# Mutating a minibinder against a DUF177 domain-containing protein

The target is a DUF177 domain-containing protein from a Verrucomicrobiota bacterium.

Target sequence: MKIQVNQIPPEGAAFEGKEKKDILELNEPGIRPVDTLSYDLFAQLDNQSLLVRGSLSLTVELDCVSCLRPFLYPLVVRDFTVQAPVGPNDNVDLTEFMREDIVLALPAHPRCDWDESRVCPGPKIVKTEDVPAPPNAWAALDELNLRKNN

Starting binder: NIFFDFKRIKRYFKKVIKLFRYFFRKKGGKLRKILKRIFKKIYRKLRKLYKNMPPDQREKMRKMKAQFREAMLQ

The predicted pose of the binder on its target:
């Protein structure tokens, strides 16, 4: 998806629509986009940069880690945020940023019982810790935010 | 660009590690490349935050980098 900067007034502009799922290049074993990528964005210009905020949604088919059956999962990105320089043809291509945030929305352990309407016939043993261990890395990240806004 | 603030950077780093460990470990291809690119962006943002960092906090960053390398290798 490309945004033409000359279409953006000083107060910003809304962009709503759908993109073909193929632009995400995510059709691989274990993940199959099954619908269009929907977007609802607001774009503003700031010093030759484009600031974009909004939401993305995409329905994907995933394989359950427990029973191995395919199931539909709604991927939603509620806080899509991009700051990018304007390209050589007075546009910004959002495709890579959309792809990244969609990938980040994937469940690490896709299960077909992700909502209450389904029963998974596979085992329910939780082998992974959903509570992150308090490793040194997490403590470092918490401390860093207090020092700089870079 | 998508990694402006520290809370978002922390969330994304944690998510990337989980995806490498659990979702991606059995599958290759484009998704692995995308996750590597995302991690490099996170690491570059963290490096900029770290350049005025006290020495004890630098060791914490090295441990985080090592944790990611381990997850990438499986």
């Amino acid at each position: 998806m490309k945004i033409q900067v000359n279409q953006i007034p000083p107060e910003g502009a809304a962009f709503e629509g759908k993109e073909k799922k193929d632009i995400l290049e995510l059709n691989e074993p274990g993940i199959r986009p099954v619908d269009t990528l929907s977007y609802d964005l607001f774009a503003q210009l700031d010093n030759q940069s484009l600031l974009v905020r909004g939401s993305l949604s995409l329905t994907v088919e995933l394989d359950c880690v427990s029973c191995l059956r395919p199931f539909l999962y709604p991927l939603v990105v509620r806080d899509f945020t991009v700051q990018a320089p304007v390209g050589p043809n007075d546009n910004v291509d959002l495709t890579e940023f959309m792809r990244e945030d969609i990938v980040l929305a994937l469940p690490a352990h896709p299960r077909c019982d992700w909502d209450e309407s389904r029963v998974c016939p596979g085992p329910k043993i939780v082998k992974t810790e959903d509570v992150p261990a308090p490793p040194n890395a997490w403590a470092a990240l918490d401390e860093l935010n207090l020092r700089k806004n870079n | 660009n998508i990694f402006f603030d520290f809370k978002r950077i922390k969330r994304y780093f944690k998510k990337v590690i989980k995806l490498f460990r659990y979702f991606f470990r059995k599958k290759g291809g484009k998704l692995r490349k995308i996750l590597k690119r995302i991690f490099k962006k996170i690491y570059r943002k963290l490096r900029k935050l770290y350049k005025n960092m006290p020495p004890d906090q630098r060791e914490k960053m090295r441990k985080m980098k090592a944790q990611f390398r381990e997850a990438m290798l499986q």

All structures and effects on binding below come from computation, so read them as plausible predictions that nobody has measured.

## 1. K30A+Y50H

Both positions are in the binder's second helix. Lys30 rests against the target's Glu28 and hydrogen-bonds to it through its own backbone, while Tyr50 has no consistent target contact.

Predicted affinity decreases, so the starting binder remains the parent sequence. Ala30 keeps the backbone bond but loses the side-chain contact, His50 touches nothing, and the binder repositions. A methyl group may offer this target loop too little, though either mutation could be responsible.

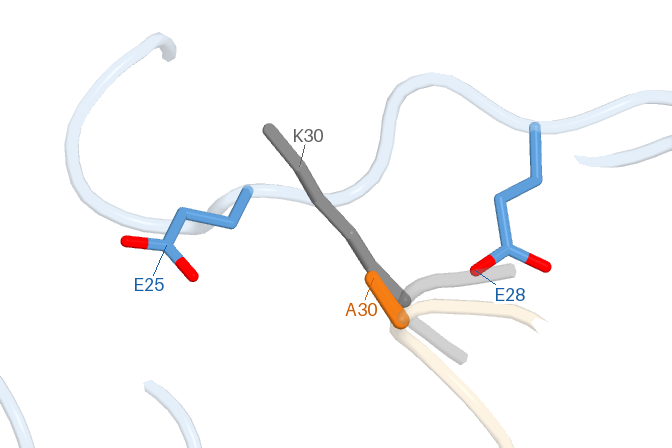
K30A beside the target's Glu25 and Glu28, with the old side chain gray, the new one orange and target residues blue. Here and below, any dashes link polar atoms that lie close in one sampled model; the description keeps to bonds found in a majority of the models.

## 2. F3M+L49I

Phe3, in the binder's N-terminal loop, lies against the target's Leu104. Leu49, in helix 2, is off the interface.

The pair is predicted to be deleterious and is dropped. Neither new side chain holds onto the target, and as the binder moves, its Phe4 and Arg8 lose the target's Thr81. Met3 may loosen the N-terminus by giving up a contact without replacing it.

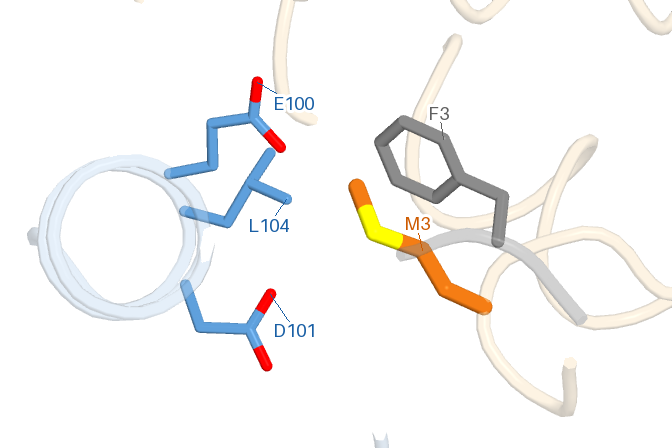
F3M near the target's Glu100, Asp101 and Leu104, with the old binder superimposed on the new pose.

## 3. K7N+K30Q

Lys7, in helix 1, has no regular partner on the target. Lys30 leans on the target's Glu28.

The modelled interaction gets stronger, and this mutant becomes the parent sequence. Gln30 keeps the backbone bond to Glu28, touches the target's Leu26 and hydrogen-bonds to the backbone of its Asn27. An amide is well suited to pairing with exposed loop backbone, which probably matters more than Asn7, still without contacts. The binder also resettles, with its Phe3 replacing Phe4 against the target's Thr81.

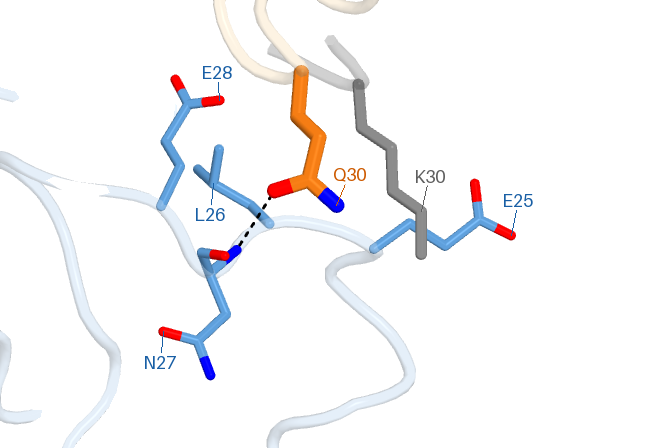
K30Q alongside target residues Glu25, Leu26, Asn27 and Glu28.

## 4. F4R

In the current parent sequence, Phe4 of the N-terminal loop makes no lasting contact with the target.

Arginine here is expected to hurt and is not kept. It finds no partner either, but the binder shifts and its Phe3 comes away from the target's Leu51, Thr81 and Gln83. The effect looks indirect: Phe4 may help position its neighbor.

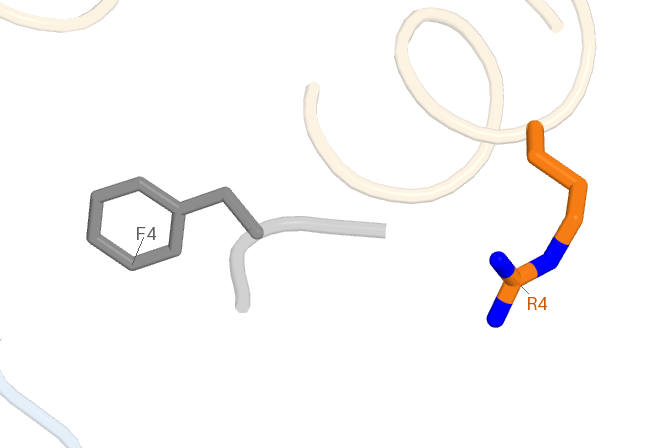
F4R with the old binder superimposed on the new pose and no target residue close enough to draw.

## 5. V16D+F24H+Q30Y

On the binder, Val16 in helix 1 grazes the target's Leu104, and Phe24 in the following loop covers the target's Gly30. Gln30 holds the target loop from Leu26 to Glu28.

Predicted affinity is far lower, and all three are discarded. The complex is too uncertain to read new contacts from. A carboxylate beside a leucine is a plausible problem, as is losing the Gln30 amide, but the causes cannot be separated.

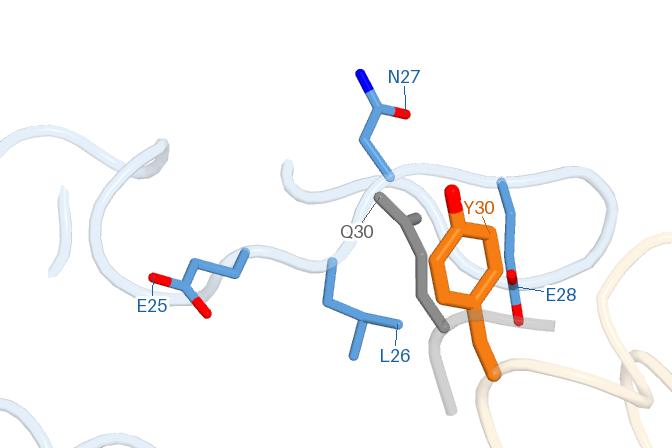
Q30Y near the target's Leu26, Asn27 and Glu28, with the mutant superimposed on the earlier pose.

## 6. F3R+K60A+A71I

Phe3 sits on the target's strand residues Leu51, Thr81 and Gln83. In helix 3, Lys60 touches the target's Ala140 and forms a salt bridge with its Glu143, while Ala71 is away from the interface.

This combination is predicted to be beneficial and is carried forward. Arg3 forms salt bridges with the target's Glu100 and Asp101, lies against Phe97, and hydrogen-bonds to the backbone of Thr81 and Phe97. The binder's Arg8 regains its bond to Thr81 as the pose adjusts. Ala60 keeps only the Ala140 contact, and Ile71 has none. Arg3 is the likeliest contributor, since its guanidinium can engage acids and carbonyls that neither phenylalanine nor methionine can bond with.

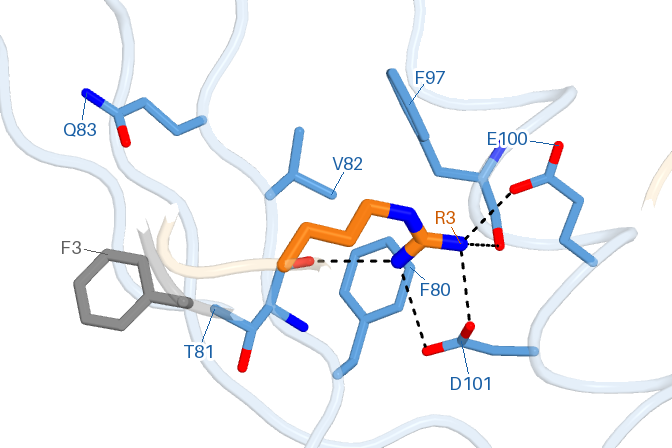
F3R among target residues including Thr81, Phe97, Glu100 and Asp101.

## 7. L31Y+Q57L

Leu31, early in helix 2, nestles among the target's Leu26, Val103 and Leu106, and its backbone bonds to Glu28. Gln57, in helix 3, touches the target's Leu144 and Asn145 and bonds to the latter's backbone.

The modelled interaction gets much weaker, so the parent sequence stays. No reliable placement emerges. Tyrosine may be too bulky and polar for that aliphatic cluster, and a leucine side chain at 57 cannot hydrogen-bond.

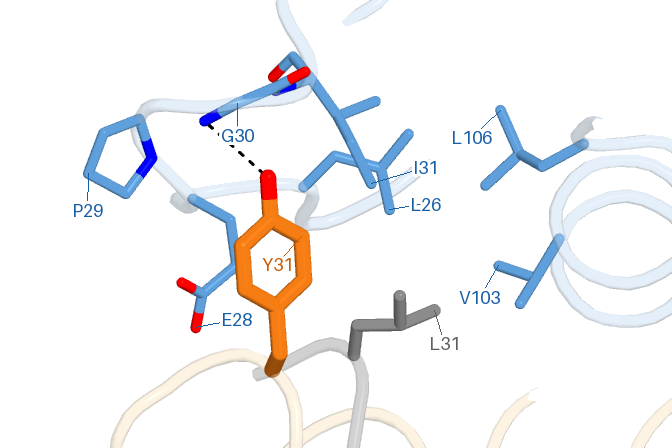
L31Y surrounded by the target's Leu26, Glu28, Val103 and Leu106.

## 8. F23Y+R37V+L49M

Phe23, at the end of helix 1, contacts the target's Leu62 and Pro110. In helix 2, Arg37 brushes the target's Glu96, and Leu49 meets its Leu146.

Predicted affinity decreases sharply, and the mutant is set aside with no trustworthy structure. The Tyr23 hydroxyl could be unwelcome in a nonpolar site, and valine tends to destabilize helices, but both explanations are guesses.

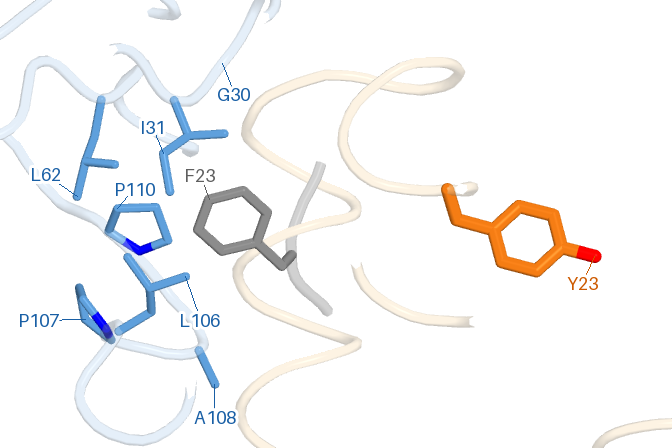
F23Y near the target's Leu62, Leu106 and Pro110, with the mutant superimposed on the earlier pose.

## 9. R8K+Y12L+Q57E

Arg8, in helix 1, forms a salt bridge with the target's Asp79 and hydrogen-bonds to Thr81 and the Asp79 backbone, despite the target's positive Arg53 nearby. Tyr12 lies on the target's Leu104, and Gln57 on its Leu144 and Asn145.

These mutations are predicted to be strongly deleterious, and none is kept. The binder rearranges: Lys8 ends up by the target's Ala140, Leu12 touches Leu104 and Leu141, and Glu57 loses contact. The binder's Arg3 also loses its bonds to the target backbone. Lysine preserves the charge but probably cannot reproduce arginine's hydrogen-bond network, although the other mutations may share the blame.

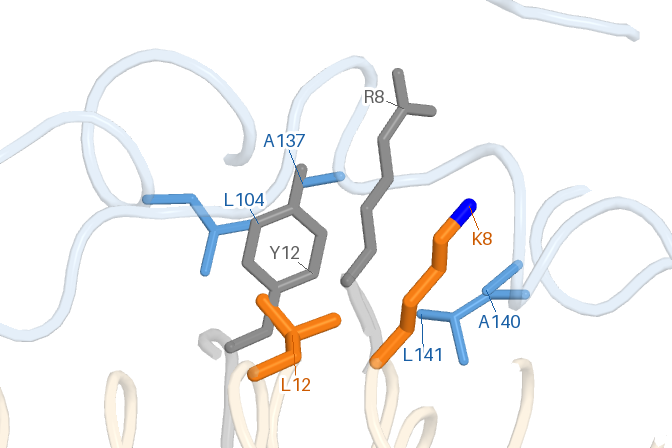
R8K and Y12L with the target's Leu104, Ala140 and Leu141, the old binder superimposed on the new pose.

## 10. D56K+M64L

Both sites are in helix 3. Asp56 has no stable target contact, and Met64 touches the target's Leu141 and Leu144.

Predicted affinity increases, making this the new parent sequence. Lys56 reaches the target's Ala140 and forms a salt bridge with Glu143, the acid that the binder's Lys60 once engaged. Leu64 settles against the target's Ala137 and Trp138, and the binder's Phe6 gains Trp138 and Leu141. Both the charge reversal near an acid and the hydrophobic repacking could contribute.

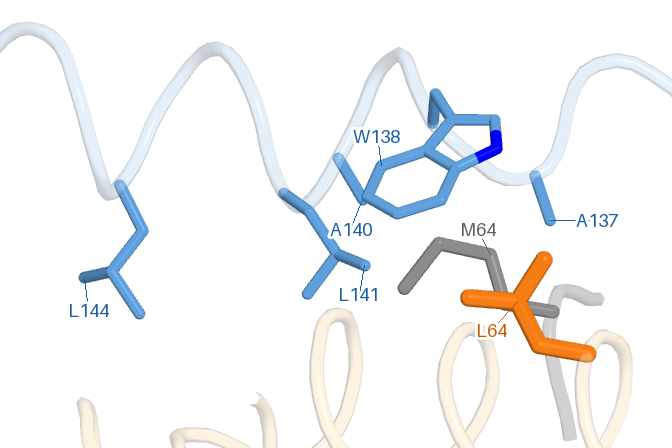
M64L facing the target's Ala137, Trp138, Leu141 and Leu144.

## 11. G28K

Gly28 lies in the loop between the binder's first two helices, clear of the target.

The mutation is predicted to be neutral, so glycine stays. Lys28 engages nothing, and the only addition is a contact between the binder's Lys18 and the target's Ala108. Extra positive charge apparently does little without an acid to pair with.

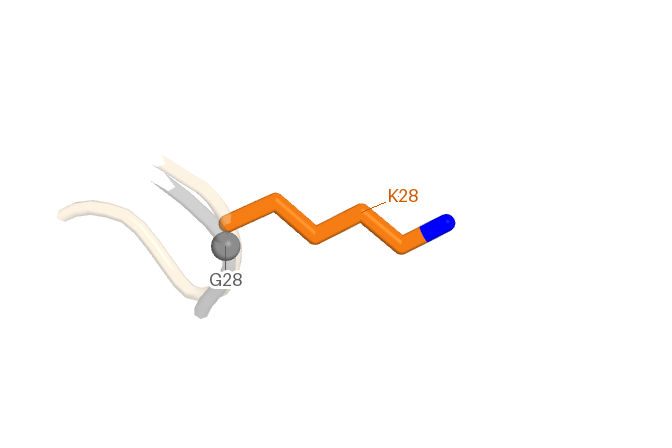
G28K, with no target residue close enough to draw.

## 12. L46A

Leu46, in helix 2, presses against the target's Trp138.

With alanine, predicted affinity is lower, and leucine is retained. Ala46 falls short of the target, and the binder's Phe6 loses Trp138 as well. This single mutation suggests that Leu46 both covers the indole ring and supports the hydrophobic cluster around it.

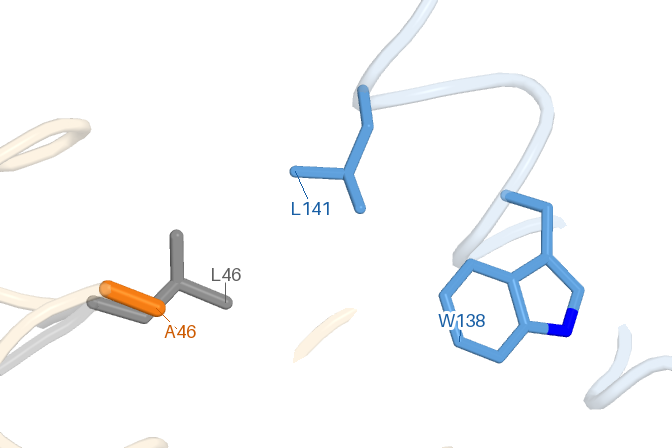
L46A next to the target's Trp138 and Leu141.

## 13. L46E+L64F

The binder's Leu46 and Leu64 both contact the target's Trp138, and Leu64 also touches Ala137.

Replacing them is expected to hurt badly, and the parent sequence is unchanged. Neither new residue stays on the target, the binder moves, and its Phe6 leaves Trp138. Like alanine, glutamate at 46 presumably fails to supply the needed nonpolar surface, and it adds a charge. Phe64 may be too large, but it is not tested alone.

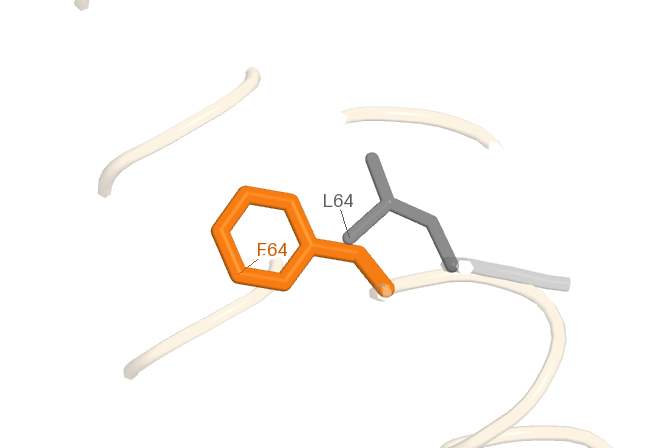
L64F with the old binder superimposed on the new pose and no target residue close enough to draw.

## 14. Q30K+L31K

At the start of helix 2, Gln30 bonds to the target's Asn27 and Glu28, and Leu31 sits among its Leu26, Val103 and Leu106.

The modelled interaction becomes far weaker, with no dependable binding geometry, and the mutant is rejected. The starting binder docks with Lys30, so Lys31 is the stronger suspect. It would put a charge into a nonpolar site where tyrosine also seems to fit poorly.

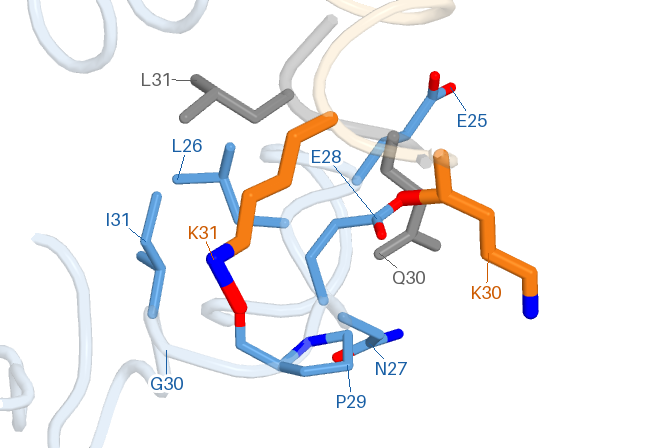
Q30K and L31K along the target stretch from Glu25 to Ile31.

## 15. I17E+L19D

In helix 1, Ile17 has no persistent target contact, whereas Leu19 rests on the target's Leu106 and Ala108.

Predicted affinity drops a long way, and neither mutation is adopted. The binder cannot be placed with confidence. Asp19 would likely pay heavily for shedding water against nonpolar residues, and aspartate is also a poor helix former. The contribution of Glu17 is unclear.

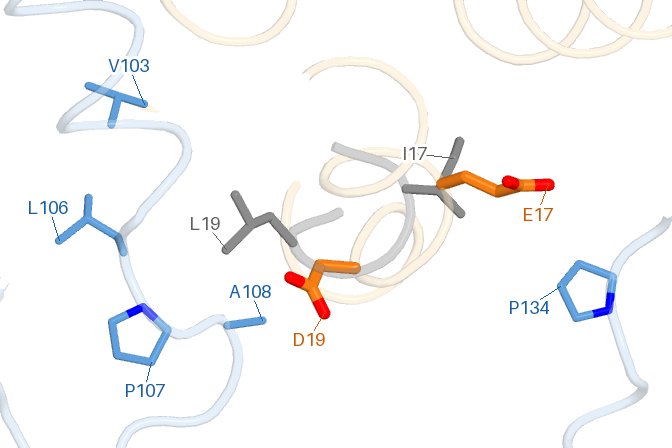
I17E and L19D with target residues including Val103, Leu106 and Ala108.

## 16. K15N+F23L

Lys15, in helix 1, hydrogen-bonds to the backbone of the target's Leu104 and Leu106, where a target helix ends. Phe23 contacts the target's Leu62 and Pro110.

This pair is predicted to be highly deleterious and goes no further. Asn15 only skims the target's Leu104, and Leu23 makes just marginal contact with its Ile31 and Ala108. Both seem too short: lysine can cap the free carbonyls at a helix end, and phenylalanine reaches deeper than leucine. Together with the Tyr23 mutant, this hints at a selective site, though neither isolates position 23.

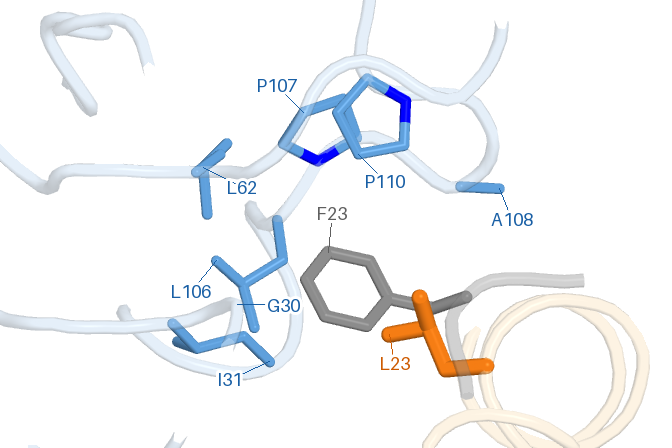
F23L near the target's Ile31, Leu62, Ala108 and Pro110.

## 17. I2V+Q57E

Ile2, in the N-terminal loop, touches the target's Thr81. Gln57 now bonds to the backbone of the target's Ala140 and lies against Ala140, Leu141 and Leu144.

Predicted affinity is lower, so both original residues stay. Val2 still reaches Thr81, but Glu57 keeps only Leu144. Glutamate, like the leucine tried earlier, cannot donate a side-chain hydrogen bond to a carbonyl, and the target's Glu143 may repel it. That makes Q57E the more probable cause.

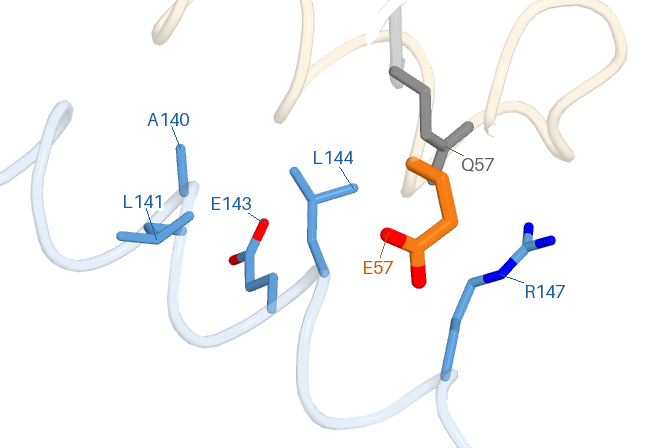
Q57E beside the target's Ala140, Leu141, Glu143 and Leu144.

## 18. Y50A

Tyr50, in helix 2, lies against the target's Leu144 in the current parent sequence.

The mutation is expected to help, and it is kept. Ala50 makes no target contact, but the binder's Met53 gains the target's Leu141, and its Ile2 gains Val82 and Gln83. Removing the ring may let neighbors settle closer, though the contacts do not fully explain the gain. The earlier His50 keeps a ring and comes with K30A, so it is no clean comparison.

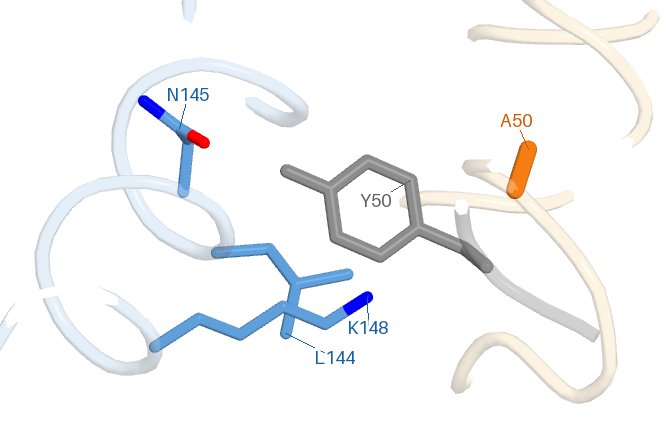
Y50A near the target's Leu144, Asn145 and Lys148.

## What the predictions favor

The best design overall carries F3R+K7N+K30Q+Y50A+D56K+K60A+M64L+A71I. Its modelled interface is confident, and its predicted affinity is far higher than the starting binder's.

Final binder: NIRFDFNRIKRYFKKVIKLFRYFFRKKGGQLRKILKRIFKKIYRKLRKLAKNMPPKQREAMRKLKAQFREIMLQ

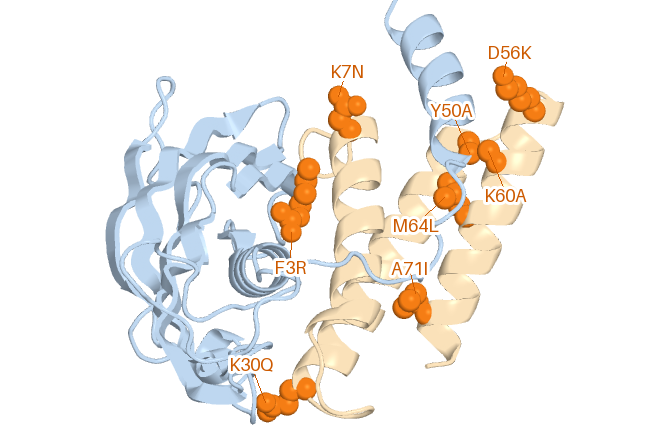
The whole final complex, with the target pale blue, the binder pale orange and side chains that differ from the start as orange spheres.

The predictions favor nonpolar side chains on two target surfaces. One spans Leu26, Leu62, Val103, Leu104, Leu106 and Pro110, and is covered by the binder's Tyr12, Leu19, Phe23, Leu31, Ile34 and Ile38. The other is the target helix carrying Ala137, Trp138 and Leu141, met by the binder's Phe6, Leu46 and Leu64.

Around these, they favor cations and hydrogen-bond donors with enough reach. The binder's Arg3 pairs with the target's Glu100 and Asp101, Arg8 with Asp79, and Lys56 with Glu143. The binder's Lys15, Gln30 and Gln57 bond to exposed target backbone.

The changes to avoid appear to be charges at binder positions 19, 31 and 46, a small residue at 46, shorter side chains at 8 and 15, and loss of the donor at 57. Even close substitutes for Phe23 look risky, and Phe4 seems to matter without touching the target. Most of these preferences are inferred from combined mutations, so the single changes at 4, 46 and 50 give the clearest evidence.